User: An arginine on a strand of cytidine deaminase from Acidithiobacillaceae marks the site facing this antibody Fv.
Target: MNTPLIASEISEAVLAQLRKAAEEMLQRAYAPYSHFPVGAALLTGSGRIFQGCNIENAAYPSGLCAEAVAIGQMIATLGSRPIRAAYIACKGHSPAWPCGSCRQRLNEFASPTMWVYTATLAGSPQRMAFSDLLPNSFGAMNLQKGGCQ
Starting heavy and light chains: VH: EVQLQESGPSLVKPSQTLSLTCSVTGDSITRGLWSWIRKFPGNKLEYMGYINDSGNTNYHPSLKSRISITRDTSKNQYYLQLNSVTTEDTATYYCARTELPYWGQGTSVTVSS VL: DIVLTQSPATLSVTPGDSVSLSCRASQSVYNELHWYQQKSHESPRLLIKYANQLVSGIPSRFSGSGSGTDFTLSINSVETEDFGMYFCQQEFDLPLTFGGGTKLEIK

Here is the predicted structure of the unmutated complex.
Amino acid sequence: MNTPLIASEISEAVLAQLRKAAEEMLQRAYAPYSHFPVGAALLTGSGRIFQGCNIENAAYPSGLCAEAVAIGQMIATLGSRPIRAAYIACKGHSPAWPCGSCRQRLNEFASPTMWVYTATLAGSPQRMAFSDLLPNSFGAMNLQKGGCQ
Amino acid sequence: EVQLQESGPSLVKPSQTLSLTCSVTGDSITRGLWSWIRKFPGNKLEYMGYINDSGNTNYHPSLKSRISITRDTSKNQYYLQLNSVTTEDTATYYCARTELPYWGQGTSVTVSS
Amino acid sequence: DIVLTQSPATLSVTPGDSVSLSCRASQSVYNELHWYQQKSHESPRLLIKYANQLVSGIPSRFSGSGSGTDFTLSINSVETEDFGMYFCQQEFDLPLTFGGGTKLEIK
Repeated sequence: MNTPLIASEISEAVLAQLRKAAEEMLQRAYAPYSHFPVGAALLTGSGRIFQGCNIENAAYPSGLCAEAVAIGQMIATLGSRPIRAAYIACKGHSPAWPCGSCRQRLNEFASPTMWVYTATLAGSPQRMAFSDLLPNSFGAMNLQKGGCQ
Repeated sequence: EVQLQESGPSLVKPSQTLSLTCSVTGDSITRGLWSWIRKFPGNKLEYMGYINDSGNTNYHPSLKSRISITRDTSKNQYYLQLNSVTTEDTATYYCARTELPYWGQGTSVTVSS
Repeated sequence: DIVLTQSPATLSVTPGDSVSLSCRASQSVYNELHWYQQKSHESPRLLIKYANQLVSGIPSRFSGSGSGTDFTLSINSVETEDFGMYFCQQEFDLPLTFGGGTKLEIK
């Protein structure tokens, strides 16, 4: 058996709270064009949870993903801080991982050990380290190293 | 300005339950993380646990079997219960909001026969 | 649990001295380290958040530095109201933990 030490890192109780917060946002999502509502919940190191849902736009590039909305709530409430974990909820038959632009947005605040969970309403959550979702990422350190001046 | 005030007994006998109240003014306990922290003799601080804005709790693993944190949003109060106390639970107990922190003044609790 | 070790346990100085207090973590907490002051008969007061961010209303003689496992609180030109206890606290992972404290006292 190769059971990960999930309980020692994020307890089942905290994971259930994240799931509930993300799933509540599915009912509030504005997704009239794709019909694909997404809810997200973000966990801080101290245990605070922020939630968001996708907000689509007729001009698709102007839409906001659930993760971006949840980041906005976190920053507006507490200022900048690392994200310990993210939970993505969706309806349908298979879980959806964050899209590439959402991964880049999460990257700006991801802690080095950040976990990303995804699940459908009926499914068990799947988990992946954020560093596996966005390997070799462009980030703030790239801009600090003198750049291409 | 957010203010927190602890209240409860100053003396509790071993094996009894310690019950403390935190009264909060200047903010609603339905926002933020509302915590209990204790300071032992010798100035060691221990973060005991919290109740969050949704009413969900998280406890230090060493206390999980005997701690309970609850709230009454209509009174803007939250509570600590610590069961089966021993002399090792003698401490100054603080209520506090974390992340954007405000602390109560603390209440001294002695556990002795 | 992430253990925070503060040194020295006691620091005796005269007003006007500049001092540095150390906090070391048993594993990286990145920048999620805060500094508190507690004077006798008062509640703790947040001085520095996220290693180096001075809290509004705190005198500029206080500053914080470090990341990862090694953190420093510096006080330039200690004033008489600065004597008391200083604690570091990590917010990186549950359970949240505090250092053992450094007592800043008059020489």

Expert: That is target Arg48, which forms salt bridges with heavy Asp53 and Glu99. Numbering runs sequentially along each chain. All structures and outcomes here are a model's predictions, plausible but untested.

User: Is the design with heavy Tyr50 to Lys and light Leu94 to Ile predicted to be the better binder?

Expert: No, it is predicted far worse. Tyr50 in CDR-H2 and Leu94 in CDR-L3 only graze the target around Ser46. The mutant has no reliable pose, so contacts cannot explain the drop.

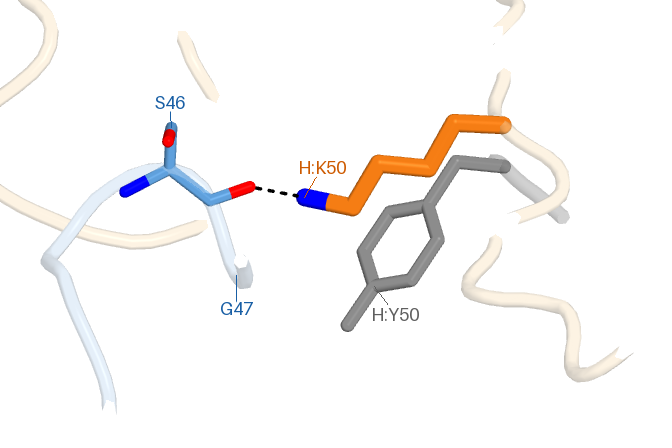
Heavy Tyr50 (gray) to Lys (orange), beside target Ser46 and Gly47 (blue). Only one of the repeated predictions is pictured each time, with dashes for its possible hydrogen bonds; the description keeps to bonds found in a majority of the models.

User: Should I expect better or worse binding from light Tyr50 to Glu with light Leu94 to Ala?

Expert: Far worse, by prediction. Light Tyr50 in CDR-L2 hydrogen-bonds to target Arg81 and lies against it and Pro82. Glutamate may be a poor substitute for that ring, but Leu94 shrinks too, and the new pose is uncertain.

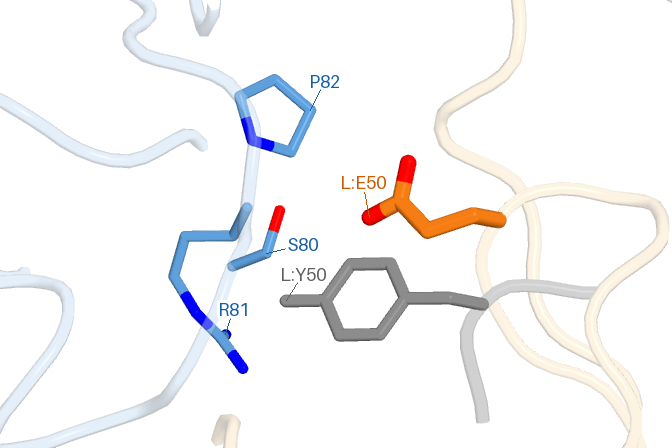
Light Tyr50 to Glu, near target Arg81 and Pro82.

User: Would heavy Leu33 to Phe, heavy Leu100 to Gln and light Leu96 to Asp leave binding unaffected?

Expert: No, predicted binding drops sharply. Leu33 in CDR-H1 covers target Ser46 through Arg48, Leu100 in CDR-H3 meets Leu78, and Leu96 in CDR-L3 meets Ser46. Added bulk or polarity could disturb this packing, though no dependable pose emerges.

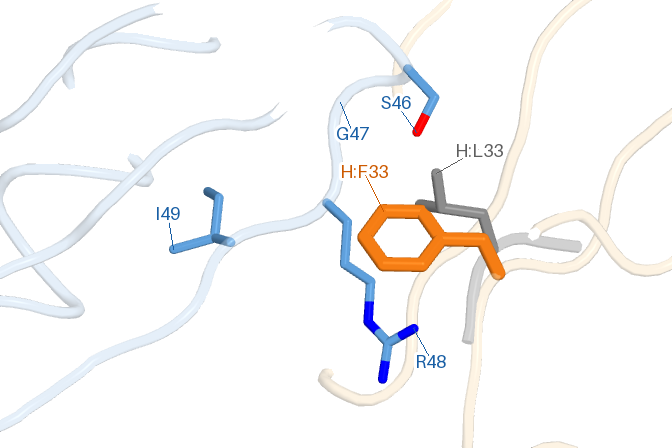
Heavy Leu33 to Phe, overlaid on the parent pose near target Ser46 through Ile49.

User: Does heavy Asn56 to Asp improve complementarity?

Expert: Yes, predicted binding improves. This CDR-H2 residue still rests against target Gln17 and now forms a salt bridge with Lys20. Adding charge without changing shape probably explains the gain. This becomes the parent sequence.

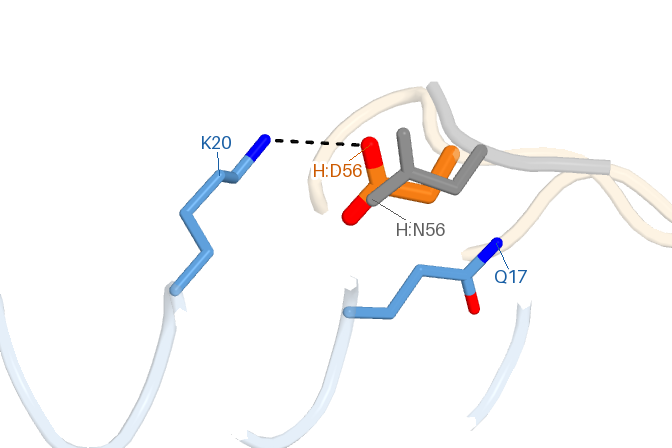
Heavy Asn56 to Asp, beside target Gln17 and Lys20.

User: Should heavy Asp53 to Glu, Asn58 to Asp and Leu100 to Glu go into affinity maturation?

Expert: Yes, together they boost predicted binding and are carried forward. In CDR-H2, Glu53 keeps the bridge to target Arg48, while position 58 goes from brushing Ser11 and Val14 to hydrogen-bonding the first and packing against the second. Heavy Tyr50 and Asn52 gain hydrogen bonds to Gln17. These gains may outweigh Glu100 leaving Leu78 and light Glu91 losing its bond to Ser46.

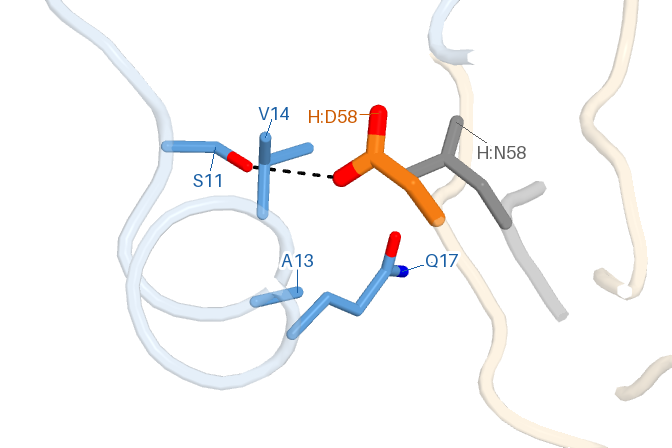
Heavy Asn58 to Asp, near target Ser11, Val14 and Gln17.

User: Is light Asn31 to Glu with light Phe92 to Met likely to gain or lose affinity?

Expert: It is predicted to gain, and both mutations stay. Position 31 in CDR-L1 makes no lasting contact either way. In CDR-L3, Phe92 touches target Ser111, whereas flexible Met92 settles on Pro82. Light Glu32 gains a bridge to Arg81, which may help, although heavy Asn52 and Glu99 lose hydrogen bonds.

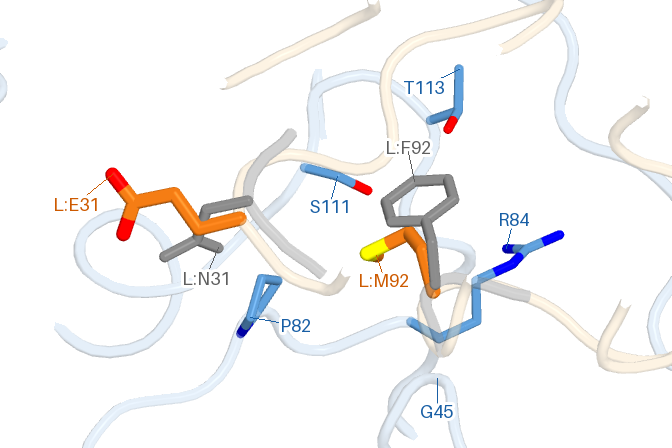
Light Phe92 to Met and Asn31 to Glu, with target Pro82, Arg84 and Ser111.

User: Is heavy Tyr50 to Asn predicted to beat the parent sequence?

Expert: No, it is predicted much worse. Tyrosine packs against target Gln17 and hydrogen-bonds to it, while asparagine holds no stable contact, probably for lack of reach. Heavy Asp58 also loses its bond to Ser11, and light Glu32 its bridge to Arg81.

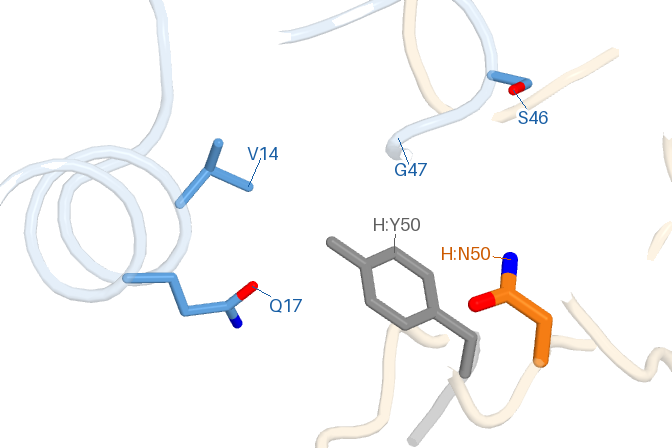
Heavy Tyr50 to Asn, near target Val14, Gln17 and Gly47.

User: I'm considering heavy Glu99 to Tyr with light Asp93 to Asn. Better or worse?

Expert: Far worse in the prediction. Glu99 in CDR-H3 bridges to target Arg48, and Asp93 in CDR-L3 to Arg84. Neutral replacements cannot form salt bridges, a plausible cost, but the pose is too uncertain to blame either.

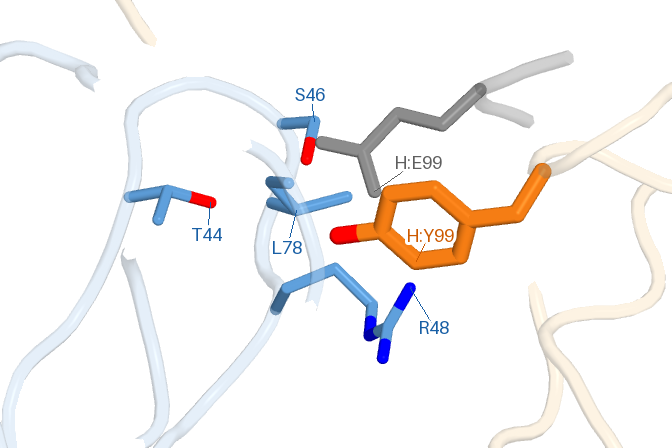
Heavy Glu99 to Tyr, overlaid on the parent pose near target Ser46, Arg48 and Leu78.

User: Is binding indifferent to heavy Asp56 to Gly plus light Tyr50 to Trp?

Expert: No, it is expected to drop. Glycine gives up the bridge to target Lys20 and most contact with Gln17. Tryptophan still lies against Arg81 but loses tyrosine's hydrogen bond, and light Glu32 loses its bridge there. Either mutation could be responsible.

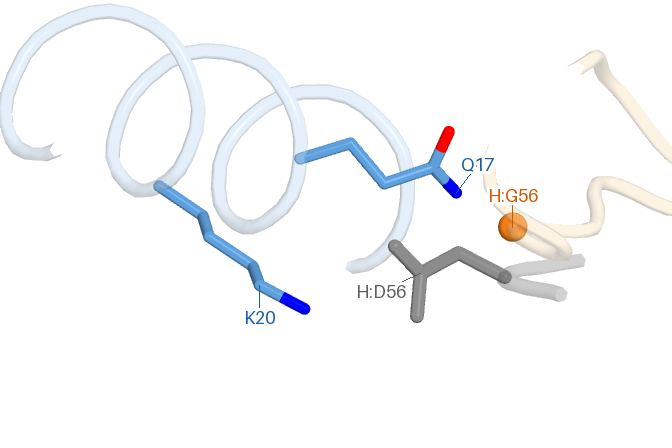
Heavy Asp56 to Gly, beside target Gln17 and Lys20.

User: Do light Tyr30 to Met and light Asp93 to Tyr improve the fit?

Expert: Yes, modelled binding improves, and both join the parent sequence. Met30 in CDR-L1 preserves the packing on target Pro82, Ser111 and Pro112. Position 93 trades its Arg84 bridge and Ser8 hydrogen bond for a ring spread across Ala7, Ser8 and Arg84, plus a hydrogen bond to Thr113. That broader coverage may repay the lost charge.

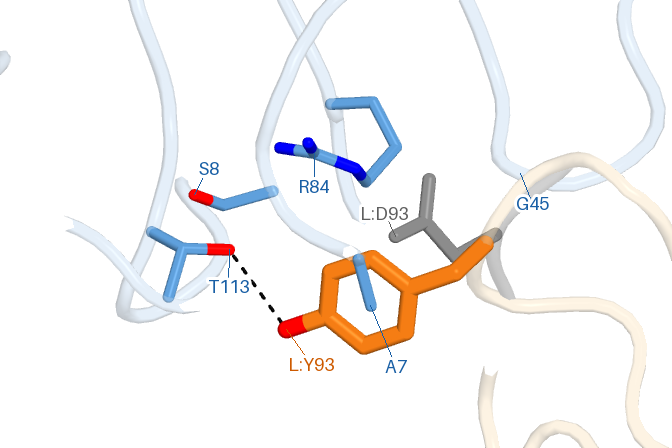
Light Asp93 to Tyr, among target Ala7, Ser8, Arg84 and Thr113.

User: Do light Tyr93 to Glu and light Leu94 to Phe belong in the maturation round?

Expert: No, they badly undermine predicted binding. Glu93 bridges to target Arg84 and hydrogen-bonds to Ser8 but surrenders the ring's packing. Phe94 swaps leucine's glancing contacts for a backbone hydrogen bond with Gly45. Heavy Tyr50 and Asp56 lose their bonds to Gln17 and Lys20, suggesting a wider shift.

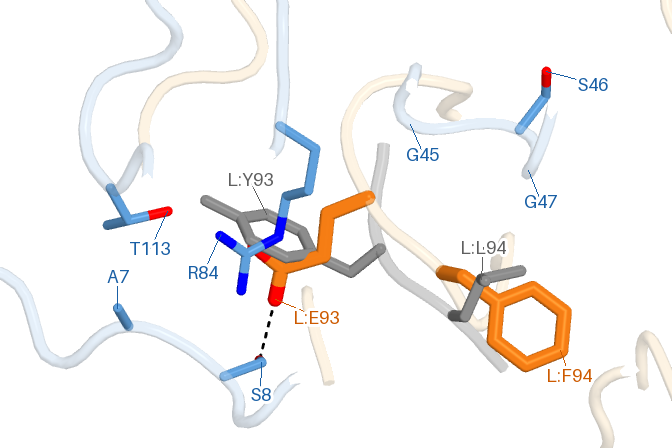
Light Tyr93 to Glu and Leu94 to Phe, near target Ser8, Gly45 and Arg84.

User: How does affinity fare with heavy Leu33 to Val and light Leu96 to Val?

Expert: A large loss is predicted. Val33 keeps target Arg48 but loses Gly47, and Val96 gives up faint contact with Gly45 and Ser46. Heavy Tyr50 also loses its Gln17 bond. The shorter side chains probably leave gaps.

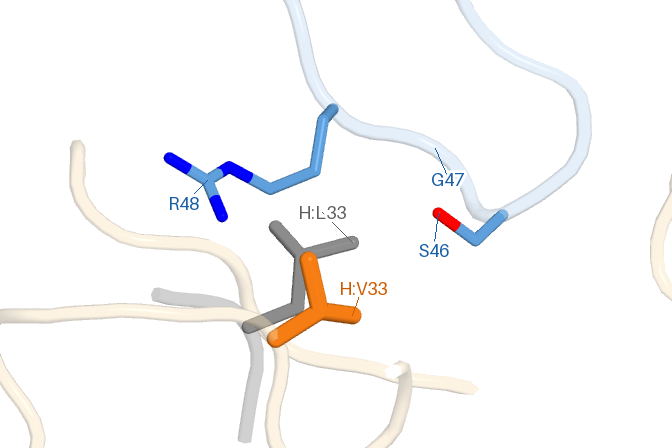
Heavy Leu33 to Val, beside target Ser46, Gly47 and Arg48.

User: Do heavy Asn52 to Asp, heavy Asp56 to Glu and light Leu94 to Arg make a better binder?

Expert: No, a far worse one is predicted, with no trustworthy pose. In the parent sequence, Asn52 in CDR-H2 skims target Gln17, Asp56 pairs with Lys20, and Leu94 borders Val14 and the Gly45 loop. Arginine may suit those uncharged surroundings poorly, but the effects are inseparable.

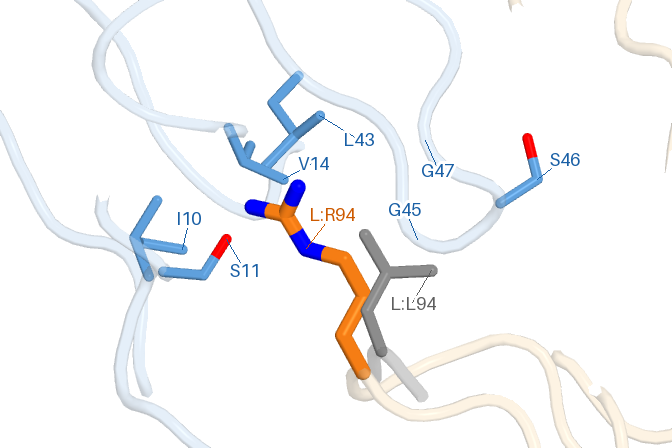
Light Leu94 to Arg, overlaid on the parent pose near target Val14, Gly45 and Ser46.

User: Is heavy Tyr50 to Asp with light Met30 to Trp and light Tyr93 to Met worth ordering?

Expert: No, predicted binding is much worse. The design removes the rings facing target Gln17 and Arg84 and adds bulk beside Pro112. Without a credible pose, the cause stays unclear.

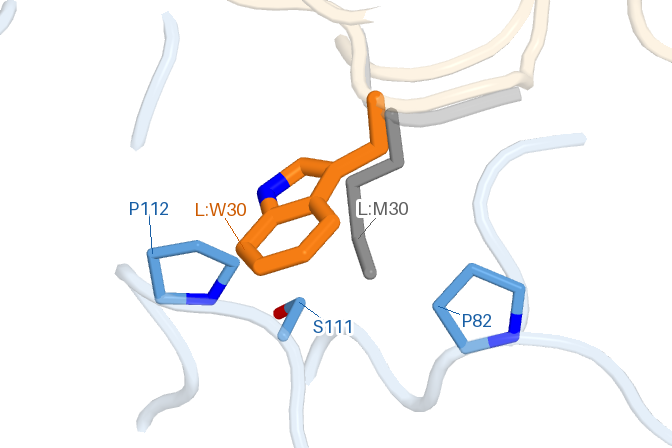
Light Met30 to Trp, overlaid on the parent pose near target Pro82, Ser111 and Pro112.

User: Would light Glu91 to Gly leave binding unaffected?

Expert: Yes, predicted binding is essentially unchanged. In CDR-L3, glutamate's packing against target Ser46 gives way to a backbone hydrogen bond with it, which may compensate. The parent sequence keeps Glu91.

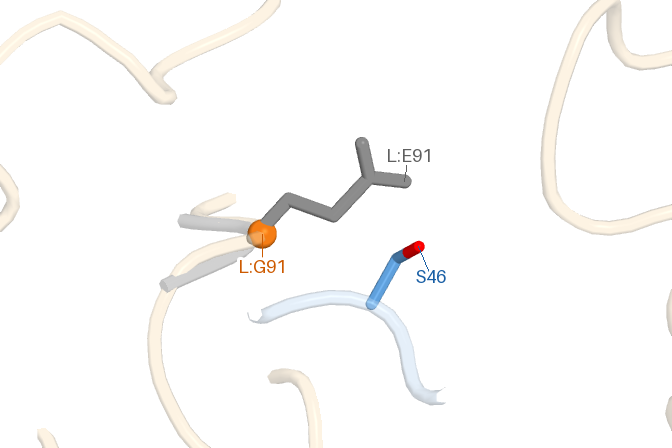
Light Glu91 to Gly, beside target Ser46.

User: Do heavy Ser54 to Thr and heavy Glu99 to Arg improve complementarity?

Expert: No, predicted binding worsens greatly. Ser54 in CDR-H2 hardly reaches target Lys20, while Glu99 pairs with Arg48 and touches Leu78. Repulsion between arginines is plausible, though the pose is unresolved and neither mutation is isolated.

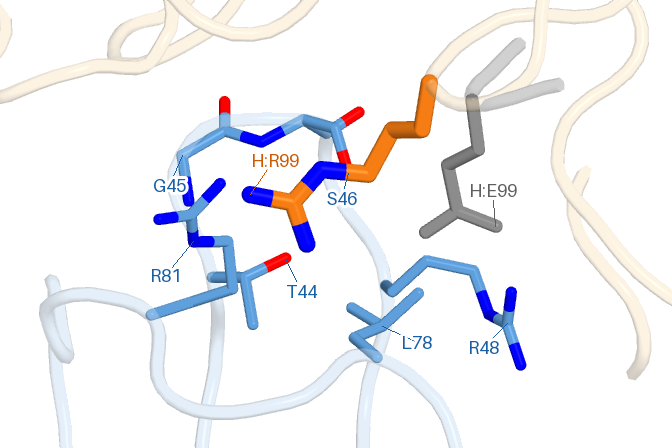
Heavy Glu99 to Arg, overlaid on the parent pose near target Arg48, Leu78 and Arg81.

User: Which design is best overall?

Expert: The one carrying heavy Glu53, Asp56, Asp58 and Glu100 with light Met30, Glu31, Met92 and Tyr93. It has a confidently modelled interface and is predicted to bind far better than the start.
Its sequence: VH: EVQLQESGPSLVKPSQTLSLTCSVTGDSITRGLWSWIRKFPGNKLEYMGYINESGDTDYHPSLKSRISITRDTSKNQYYLQLNSVTTEDTATYYCARTEEPYWGQGTSVTVSS VL: DIVLTQSPATLSVTPGDSVSLSCRASQSVMEELHWYQQKSHESPRLLIKYANQLVSGIPSRFSGSGSGTDFTLSINSVETEDFGMYFCQQEMYLPLTFGGGTKLEIK

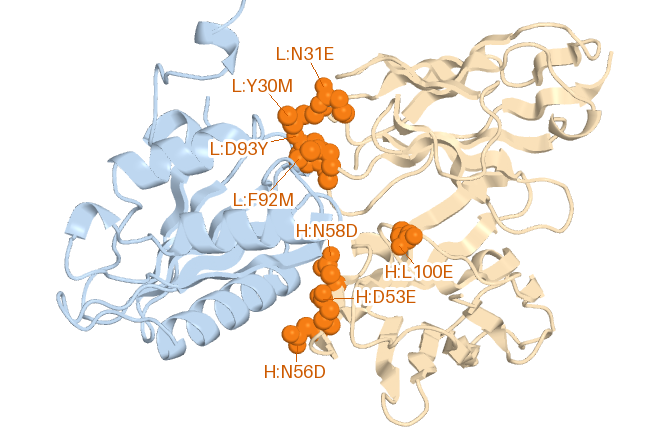
The final complex, with the target pale blue, the binder pale orange and mutated side chains as orange spheres.

User: What does this target want from a binder?

Expert: The predictions favor acids facing its basic residues: heavy Glu53 and Glu99 at Arg48, heavy Asp56 at Lys20, and light Glu32 at Arg81. Heavy Asp58 adds a hydrogen bond to Ser11. They also favor tyrosines, at heavy 50 for Gln17, light 50 for Arg81 and light 93 for Arg84 and its surroundings. Light Met30 and Met92 supply nonpolar packing around Pro82.

They argue against shortening heavy Tyr50. More tentatively, since those mutations come in combinations, they discourage removing the acid at heavy 99 or replacing heavy Leu33, light Leu94 or light Leu96.